# Problems in Binder Design: A Nanobody Against a GIY-YIG Domain-Containing Protein

Target, GIY-YIG domain-containing protein from a Nitrospinota bacterium: MTDSGLYAIVLSLSRPKRVKVGKRGVSDFEKGTYIYIGSGRRNLSKRIARHKRSEKTFRWHIDYFRNHCRWVGALVYTDIVDECELAMRIEKAISGARHHKRFGASDCRCKGHLVFTGVTAEAAMRMIEYKI

Starting nanobody, numbered sequentially along the chain: QVQLVESGGGLVQAGGSLRLSCAASGFTGSPYQMAWYRQAPGKEREWVAAIFVLLGRTKYADSVKGRFTISRDNAKNTVYLQMNSLKPEDTAVYYCYVVRNDLYWGQGTQVTVSA

Folding the sequences together gives this model.
């Protein structure tokens, strides 16, 4: 038995930012709502808590972006097992975009795991709950 | 400050029922998701059921589908877990879990199901 599942971290960026994301280099991030999709096999709750913390050793693409954003919250999914499927379904649900190609997608071939939308985080979360 | 108060645990025979409650307070608004997790002795904590608060959508672990029902009282920010057809394998400490801007856990309530 494990503390496992997928998560969707909801972040809000209040102003456009230019951010160096590890070895990807510098990227431009628009003002708006960002949803980052990931998973945990045994430590789902701890992994979400780690993403929330500002102080940490940076390992993942999201680590470089997280601190520029306001943390809104998280949603947990255990009936969807594929991160790429969840990212695609969220993108469709909120009419969003994955502008930062391959963000967080080192172990798959999809467009990436960071979804952007110009609508508010609250609106995005309602749209997600309605469709997913 | 956010507080989670769990209740309703106890000892029950296999086939019996229990209803767990978790009252959440101290939020500046409604949670986004409320859930139940459980942890049996010597095992990892596992997800049991969740309710997505904005529209009230519910989801269940396969091991409890058809036997457990999660619900909430919108007026009180209270989440319930109705547990029917209990089995010895359901014996665990049951934890309430609430998500908004932060992640919050309750203290747990013991459920013991005797053969």
């Amino acid at each position: 038995m494990t503390d496992s599942g997928l998560y969707a971290i909801v972040l809000s960026l209040s102003r456009p930012k230019r951010v160096k994301v590890g070895k990807r280099g510098v990227s431009d991030f628009e003002k708006g709502t960002y949803i980052y999709i990931g998973s945990g096999r045994r430590n789902l709750s701890k992994r979400i808590a780690r993403h929330k913390r500002s102080e940490k050793t940076f390992r993942w693409h999201i680590d470089y972006f997280r601190n520029h954003c306001r943390w809104v919250g998280a949603l947990v999914y255990t009936d969807i097992v594929d991160e790429c499927e969840l990212a695609m379904r969220i993108e469709k649900a909120i009419s969003g975009a994955r502008h930062h190609k391959r963000f967080g997608a080192s172990d798959c071939r999809c467009k990436g795991h960071l979804v952007f939308t110009g609508v508010t985080a609250e609106a995005a979360m309602r749209m997600i709950e309605y469709k997913i | 400050q956010v507080q989670l108060v769990e209740s309703g645990g106890g000892l029950v025979q296999a086939g019996g029922s229990l209803r767990l409650s978790c009252a959440a307070s101290g939020f500046t608004g409604s949670p986004y998701q409320m859930a139940w997790y459980r942890q049996a002795p010597g095992k990892e904590r596992e997800w049991v059921a969740a309710i997505f608060v904005l529209l009230g959508r519910t989801k269940y672990a396969d091991s409890v589908k058809g036997r457990f029902t999660i619900s909430r009282d919108n007026a009180k920010n209270t989440v319930y877990l109705q547990m029917n057809s209990l089995k010895p394998e359901d014996t665990a400490v049951y934890y309430c879990y609430v998500v908004r801007n932060d992640l919050y856990w309750g203290q747990g309530t013991q459920v013991t199901v005797s053969a």

All structures and binding effects here are computed, not measured, and any of them could be mistaken.

## Tyr32Asn with Gln33Arg

Problem. Two neighbours in the binder's CDR1 change together. Tyr32 lies against the target's Met125. The side chain of Gln33 hydrogen-bonds to the backbone of the target's Val76 and rests against that residue. What happens when they become asparagine and arginine?

Solution. Predicted affinity decreases sharply, and the current lead remains the starting design. The model no longer places the binder with confidence, so there are no new contacts to read. Losing an aromatic ring and adding a bulky charge may both hurt, but the pair cannot be separated here.

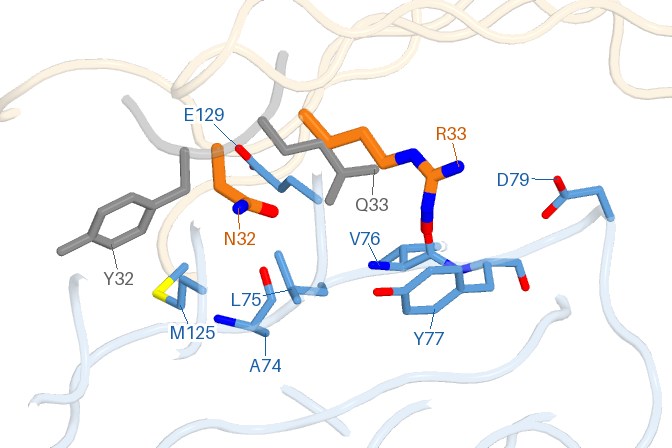
Tyr32Asn and Gln33Arg near target residues Val76 and Met125, with the old side chains gray, the new ones orange and the target blue. Only one of the repeated predictions is pictured each time, with dashes for its possible hydrogen bonds; the text counts only contacts that most of the models share.

## Gln33Tyr with Leu103Ile

Problem. Gln33 again holds the backbone of Val76, this time facing replacement by tyrosine. In CDR3, Leu103 sits against the target's Ile48 and becomes isoleucine, a side chain of equal size but different shape. Is the combination tolerated?

Solution. It is predicted to be strongly deleterious, so the lead is unchanged. Confidence in the binding pose is lost again. Tyrosine is larger than glutamine and may not fit, though the isoleucine could share the blame.

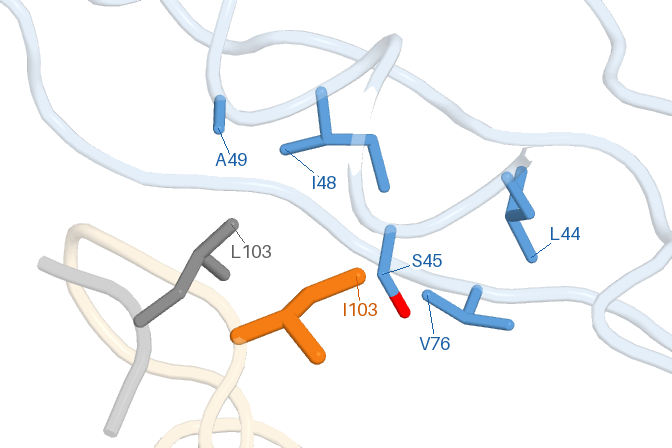
Leu103Ile in CDR3, close to target residues Leu44, Ser45, Ile48, Ala49 and Val76.

## Val99Thr

Problem. Val99, in CDR3, touches the target's Ala74 through nonpolar contact alone. Threonine has nearly the same size and shape but carries a hydroxyl. Does that matter?

Solution. Predicted binding is stronger, and Thr99 enters the current lead. Its side chain now hydrogen-bonds to the backbone of Ala74. Elsewhere, the Tyr32 side chain gains a hydrogen bond to the backbone of Val72. The likely benefit is polarity added without extra bulk, beside a strand that offers backbone partners.

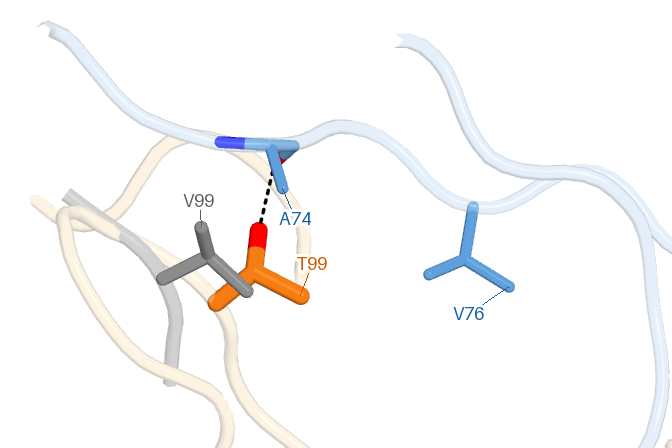
Val99Thr in CDR3, beside target residues Ala74 and Val76.

## Leu54Ala

Problem. Leu54, in CDR2, covers the target's Met125 and Arg126, while its own backbone hydrogen-bonds to Glu129. Alanine removes most of the side chain. How much does the design depend on it?

Solution. Very little: the change is predicted to be neutral, and leucine stays in the lead. The side-chain contacts with Met125 and Arg126 go, but the backbone hydrogen bond to Glu129 survives. That bond, which needs no particular side chain, may be the more important part.

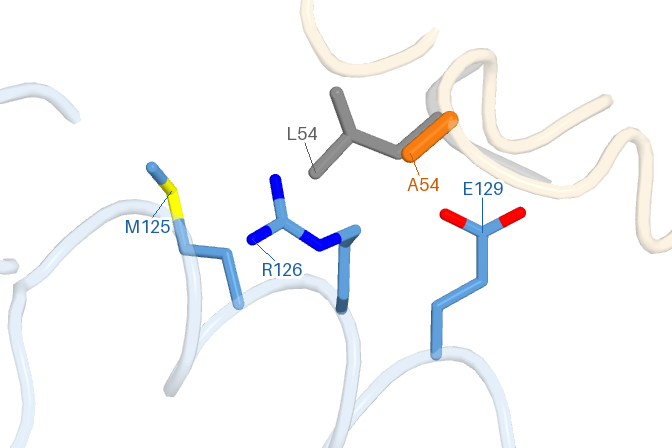
Leu54Ala in CDR2, facing target residues Met125, Arg126 and Glu129.

## Leu54His

Problem. The same leucine, with the same contacts, is now exchanged for histidine, which is polar and aromatic. Does a larger replacement behave differently from alanine?

Solution. This change is also expected to leave affinity about where it was, so the current lead stands. His54 keeps its place against Arg126 and its backbone bond to Glu129, but loses Met125. Small contacts appear and vanish elsewhere. As with alanine, the preserved backbone bond may explain the tolerance.

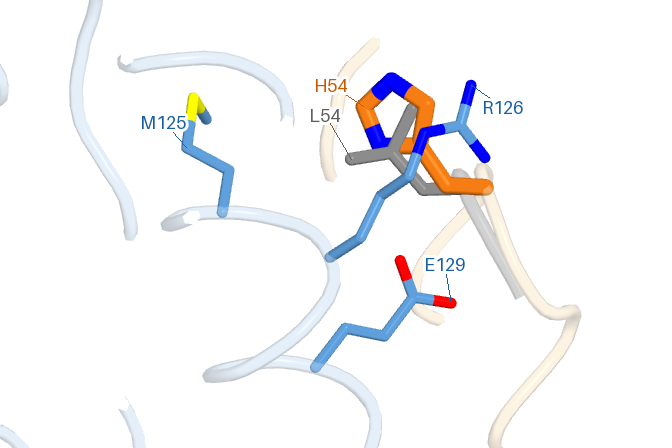
Leu54His in CDR2, with target residues Met125, Arg126 and Glu129.

## Gln33Leu

Problem. Gln33 is now changed alone. Leucine is close to glutamine in size but cannot make the side-chain hydrogen bond to the backbone of Val76. Is size enough?

Solution. The change is predicted to be severely harmful, and Gln33 is retained. No trustworthy placement of the binder results. Because leucine fills similar space, the missing polar group is the likeliest culprit.

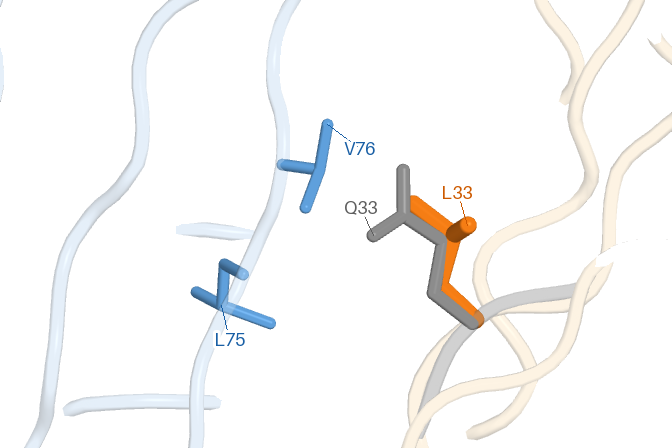
Gln33Leu in CDR1, near target residues Leu75 and Val76.

## Gln33Trp

Problem. Tryptophan offers the same position a broad aromatic surface and one polar group. Can it stand in for the glutamine that bonds to the backbone of Val76 and rests against it?

Solution. Predicted binding is far weaker, and the lead keeps glutamine. Once more the pose cannot be trusted, so no replacement contacts can be described. Tryptophan is much larger than glutamine, and crowding is a reasonable inference.

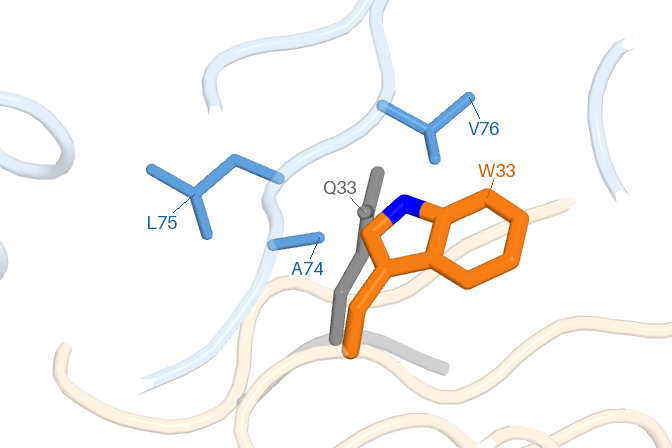
Gln33Trp in CDR1, near target residues Ala74, Leu75 and Val76.

## Tyr32Ala

Problem. In the current lead, the Tyr32 side chain hydrogen-bonds to the backbone of Val72 and lies against Val72, Gly73 and Met125. What is the effect of cutting it back to alanine?

Solution. The change is expected to reduce affinity, so Tyr32 stays. Ala32 makes only marginal contact with Leu75 and Met125. It has neither the ring nor the hydroxyl of tyrosine, and losing both probably accounts for the decline.

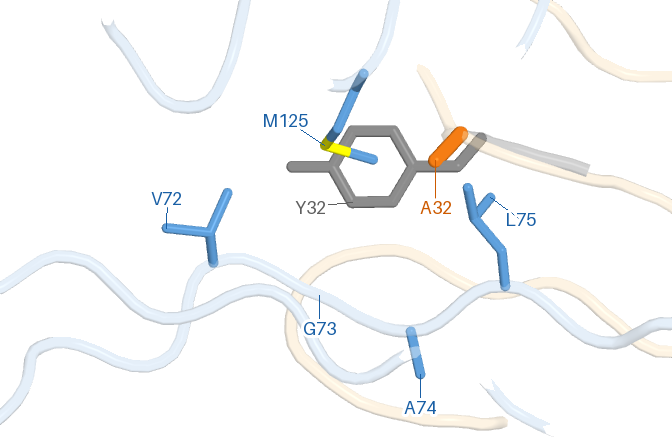
Tyr32Ala in CDR1, near target residues Val72, Gly73, Ala74, Leu75 and Met125.

## Phe52Leu

Problem. Phe52, in CDR2, reaches the target's Leu75, Tyr77 and Glu129. Leucine is nonpolar too, but smaller and not aromatic. Does the interface miss the ring?

Solution. It does not: the change is predicted to be beneficial, and Leu52 joins the current lead. Leu52 itself touches only Glu129, while Tyr32 and Gln33 of the binder now both meet Leu75. A less bulky residue may let these neighbours settle better, although the contact list alone does not clearly account for the gain.

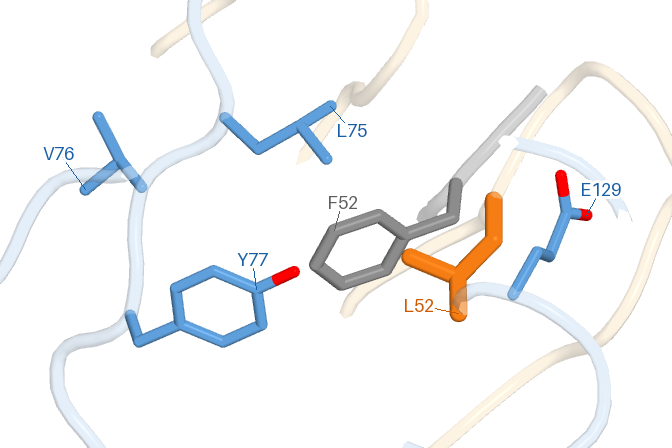
Phe52Leu in CDR2, with target residues Leu75, Val76, Tyr77 and Glu129.

## Asn101Asp

Problem. Asn101, in CDR3, hydrogen-bonds through its backbone to the target's Trp71. Aspartate is almost the same size but negatively charged. What does the charge do here?

Solution. Predicted affinity increases, and Asp101 is carried forward. The backbone bond to Trp71 remains, and the new side chain forms a salt bridge with the target's Lys52. Pairing opposite charges is the simplest explanation.

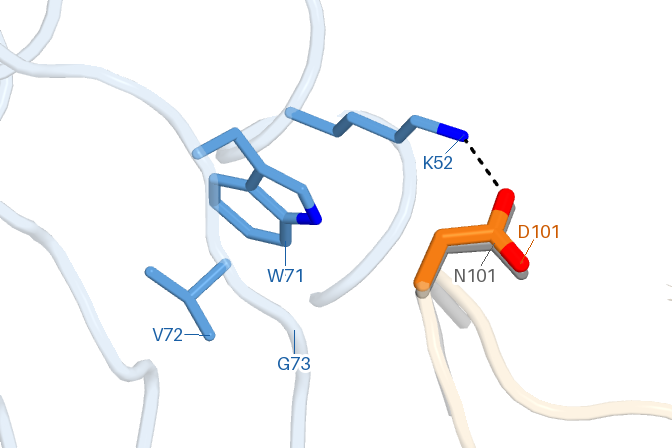
Asn101Asp in CDR3, with target residues Lys52, Trp71, Val72 and Gly73.

## Leu54Asn with Asp102Tyr

Problem. Leu54 has its familiar contacts with Met125, Arg126 and Glu129. Asp102, in CDR3, now only grazes the target's Ser45, Ile48 and Ala49. What if they become asparagine and tyrosine together?

Solution. The pair is predicted to be harmful, and neither change is kept. Yet Asn54 gains a side-chain hydrogen bond to Glu129, and Tyr102 makes fuller contact with Ser45, Ile48 and Ala49, including a bond to the backbone of Ser45. These contacts do not explain the loss, nor can it be assigned to either residue.

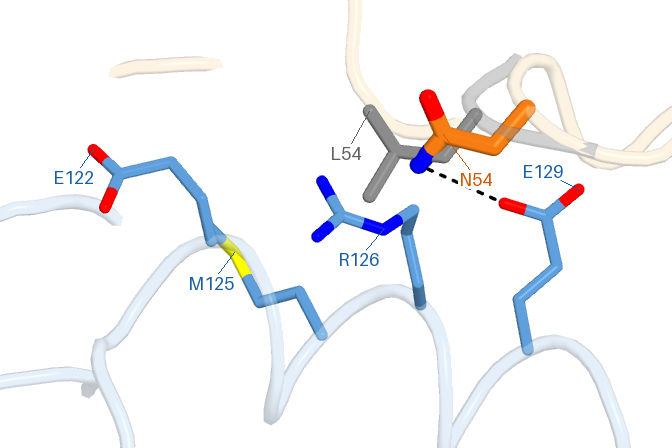
Leu54Asn in CDR2, near target residues Glu122, Met125, Arg126 and Glu129.

## Leu103Asn

Problem. Leu103 is surrounded by the target's Leu44, Ser45, Ile48 and Val76. Asparagine is similar in size but strongly polar. Can it take over?

Solution. Predicted binding is much weaker, so the lead keeps Leu103. Asn103 hydrogen-bonds to Ser45 and still touches Ile48, but no longer reaches Leu44 or Val76. Placing a polar amide among mostly nonpolar neighbours probably costs more than the new bond returns.

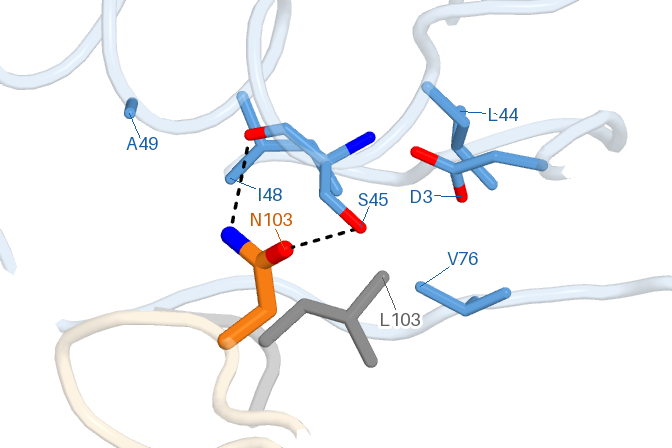
Leu103Asn in CDR3, with target residues Asp3, Leu44, Ser45, Ile48, Ala49 and Val76.

## Asp102Leu

Problem. Asp102 has only slight contact with Ser45, Ile48 and Ala49, while Asp101 next to it already pairs with Lys52. How does a nonpolar side chain fare at position 102?

Solution. The change is predicted to be helpful, and Leu102 enters the current lead. It lies against Ile48, Ala49 and Lys52. A nonpolar residue suits Ile48 and Ala49 better than a charged one, which is the likely reason.

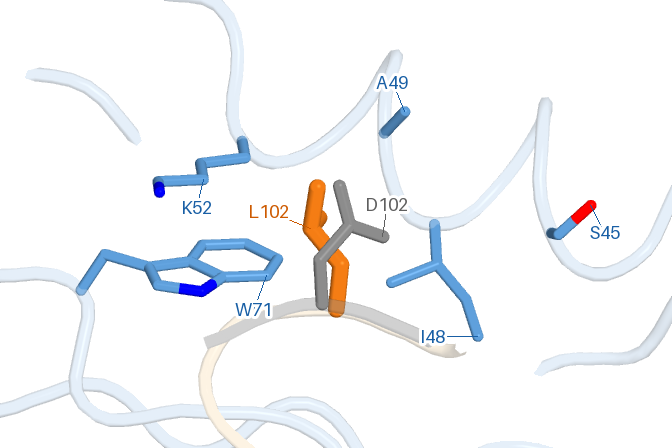
Asp102Leu in CDR3, near target residues Ser45, Ile48, Ala49, Lys52 and Trp71.

## Leu55Thr

Problem. Leu55, in CDR2, rests against the target's Glu129 and Tyr130 and hydrogen-bonds to Glu129 through its backbone. Threonine is smaller and has a hydroxyl. Is the trade worthwhile?

Solution. It is predicted to be neutral, and the lead retains Leu55. Thr55 adds a side-chain hydrogen bond to Glu129 but loses Tyr130, and the backbone bond from the binder's Gly56 to Glu129 disappears. Gains and losses may simply cancel.

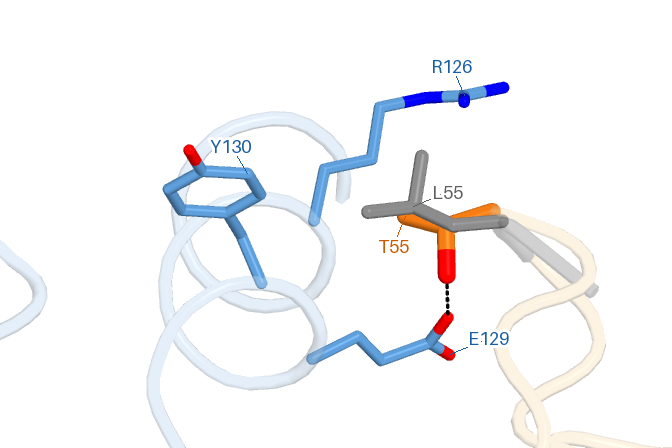
Leu55Thr in CDR2, with target residues Arg126, Glu129 and Tyr130.

## Arg100Ser

Problem. Arg100, in CDR3, meets the target's Ala74 through a hydrogen bond between the two backbones. Does shortening its side chain to serine alter binding?

Solution. Hardly at all: the change is predicted to be harmless but brings no improvement, so arginine remains. Ser100 keeps the same backbone bond to Ala74, which plausibly explains why the side chain matters little.

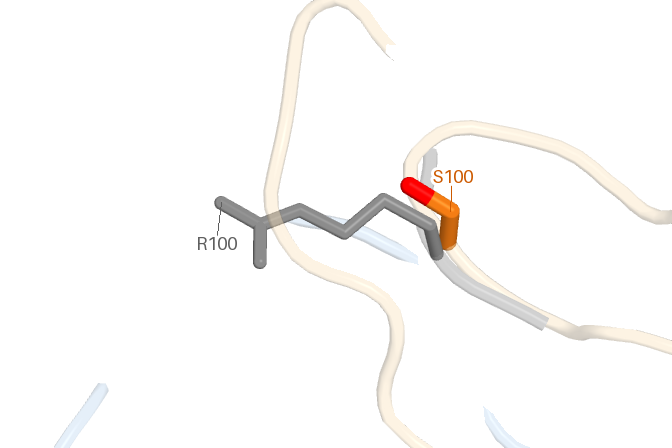
Arg100Ser in CDR3, where no target residue is close enough to be drawn.

## Leu55Thr with Leu103Thr

Problem. Leu55Thr returns, now paired with threonine at position 103. Leu55 contacts Glu129 and Tyr130; Leu103 contacts Leu44, Ser45, Ile48 and Val76. What does the pair do?

Solution. The pair is expected to enhance affinity, and both threonines are carried forward. Thr55 bonds to Glu129 through side chain and backbone and still touches Tyr130. Thr103 hydrogen-bonds to Ser45. Since Leu55Thr alone is neutral, Leu103Thr probably contributes, but it is never tested by itself. Threonine is smaller than asparagine and keeps a methyl group, which may be why it is accepted here.

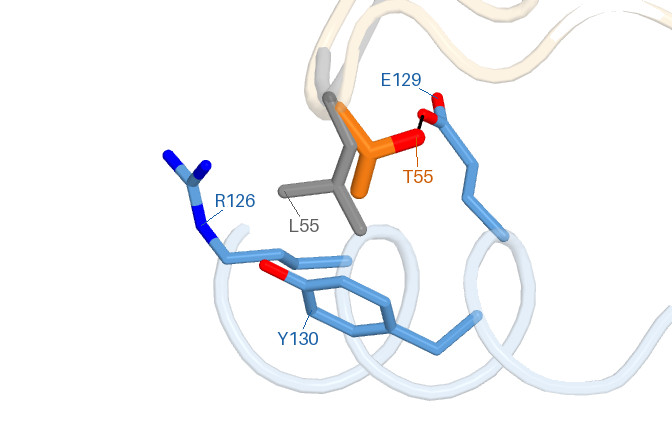
Leu55Thr in CDR2, with target residues Arg126, Glu129 and Tyr130.

## The Final Design

This last lead is the best design overall, with predicted binding far stronger than at the start. It carries Leu52, Thr55, Thr99, Asp101, Leu102 and Thr103: QVQLVESGGGLVQAGGSLRLSCAASGFTGSPYQMAWYRQAPGKEREWVAAILVLTGRTKYADSVKGRFTISRDNAKNTVYLQMNSLKPEDTAVYYCYVTRDLTYWGQGTQVTVSA

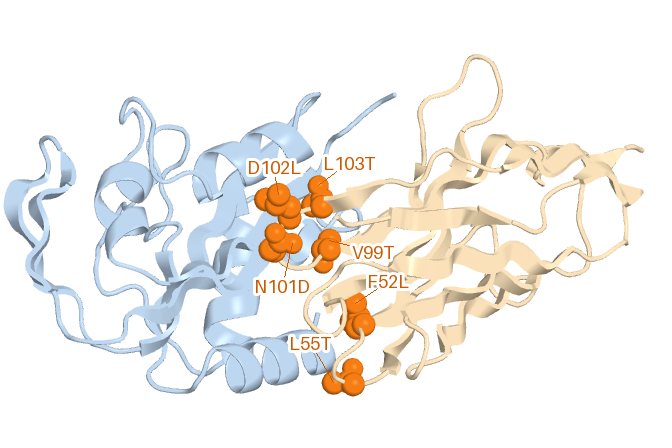
The whole final complex, with the target pale blue, the binder pale orange and the side chains that differ from the start shown as orange spheres.

## What This Target Wants from a Binder

In CDR1, the predictions favor keeping Gln33, whose side chain bonds to the backbone of Val76. Leucine and tryptophan each fail badly alone; arginine and tyrosine fail in pairs. Tyr32 also deserves keeping, since alanine weakens predicted binding.

In CDR3, they favor a small hydroxyl residue at 99, a negative charge at 101 to meet Lys52, and a nonpolar side chain at 102 against Ile48 and Ala49. Position 103 should avoid asparagine; threonine looks promising, though its support comes from a paired change.

In CDR2, leucine is preferred to phenylalanine at 52. Position 54 tolerates alanine and histidine, while asparagine remains unresolved. Threonine at 55 is acceptable, not clearly an improvement in itself. Near Glu129 and Ala74, backbone hydrogen bonds appear to do much of the work, so side chains at 54 and 100 leave room for variation.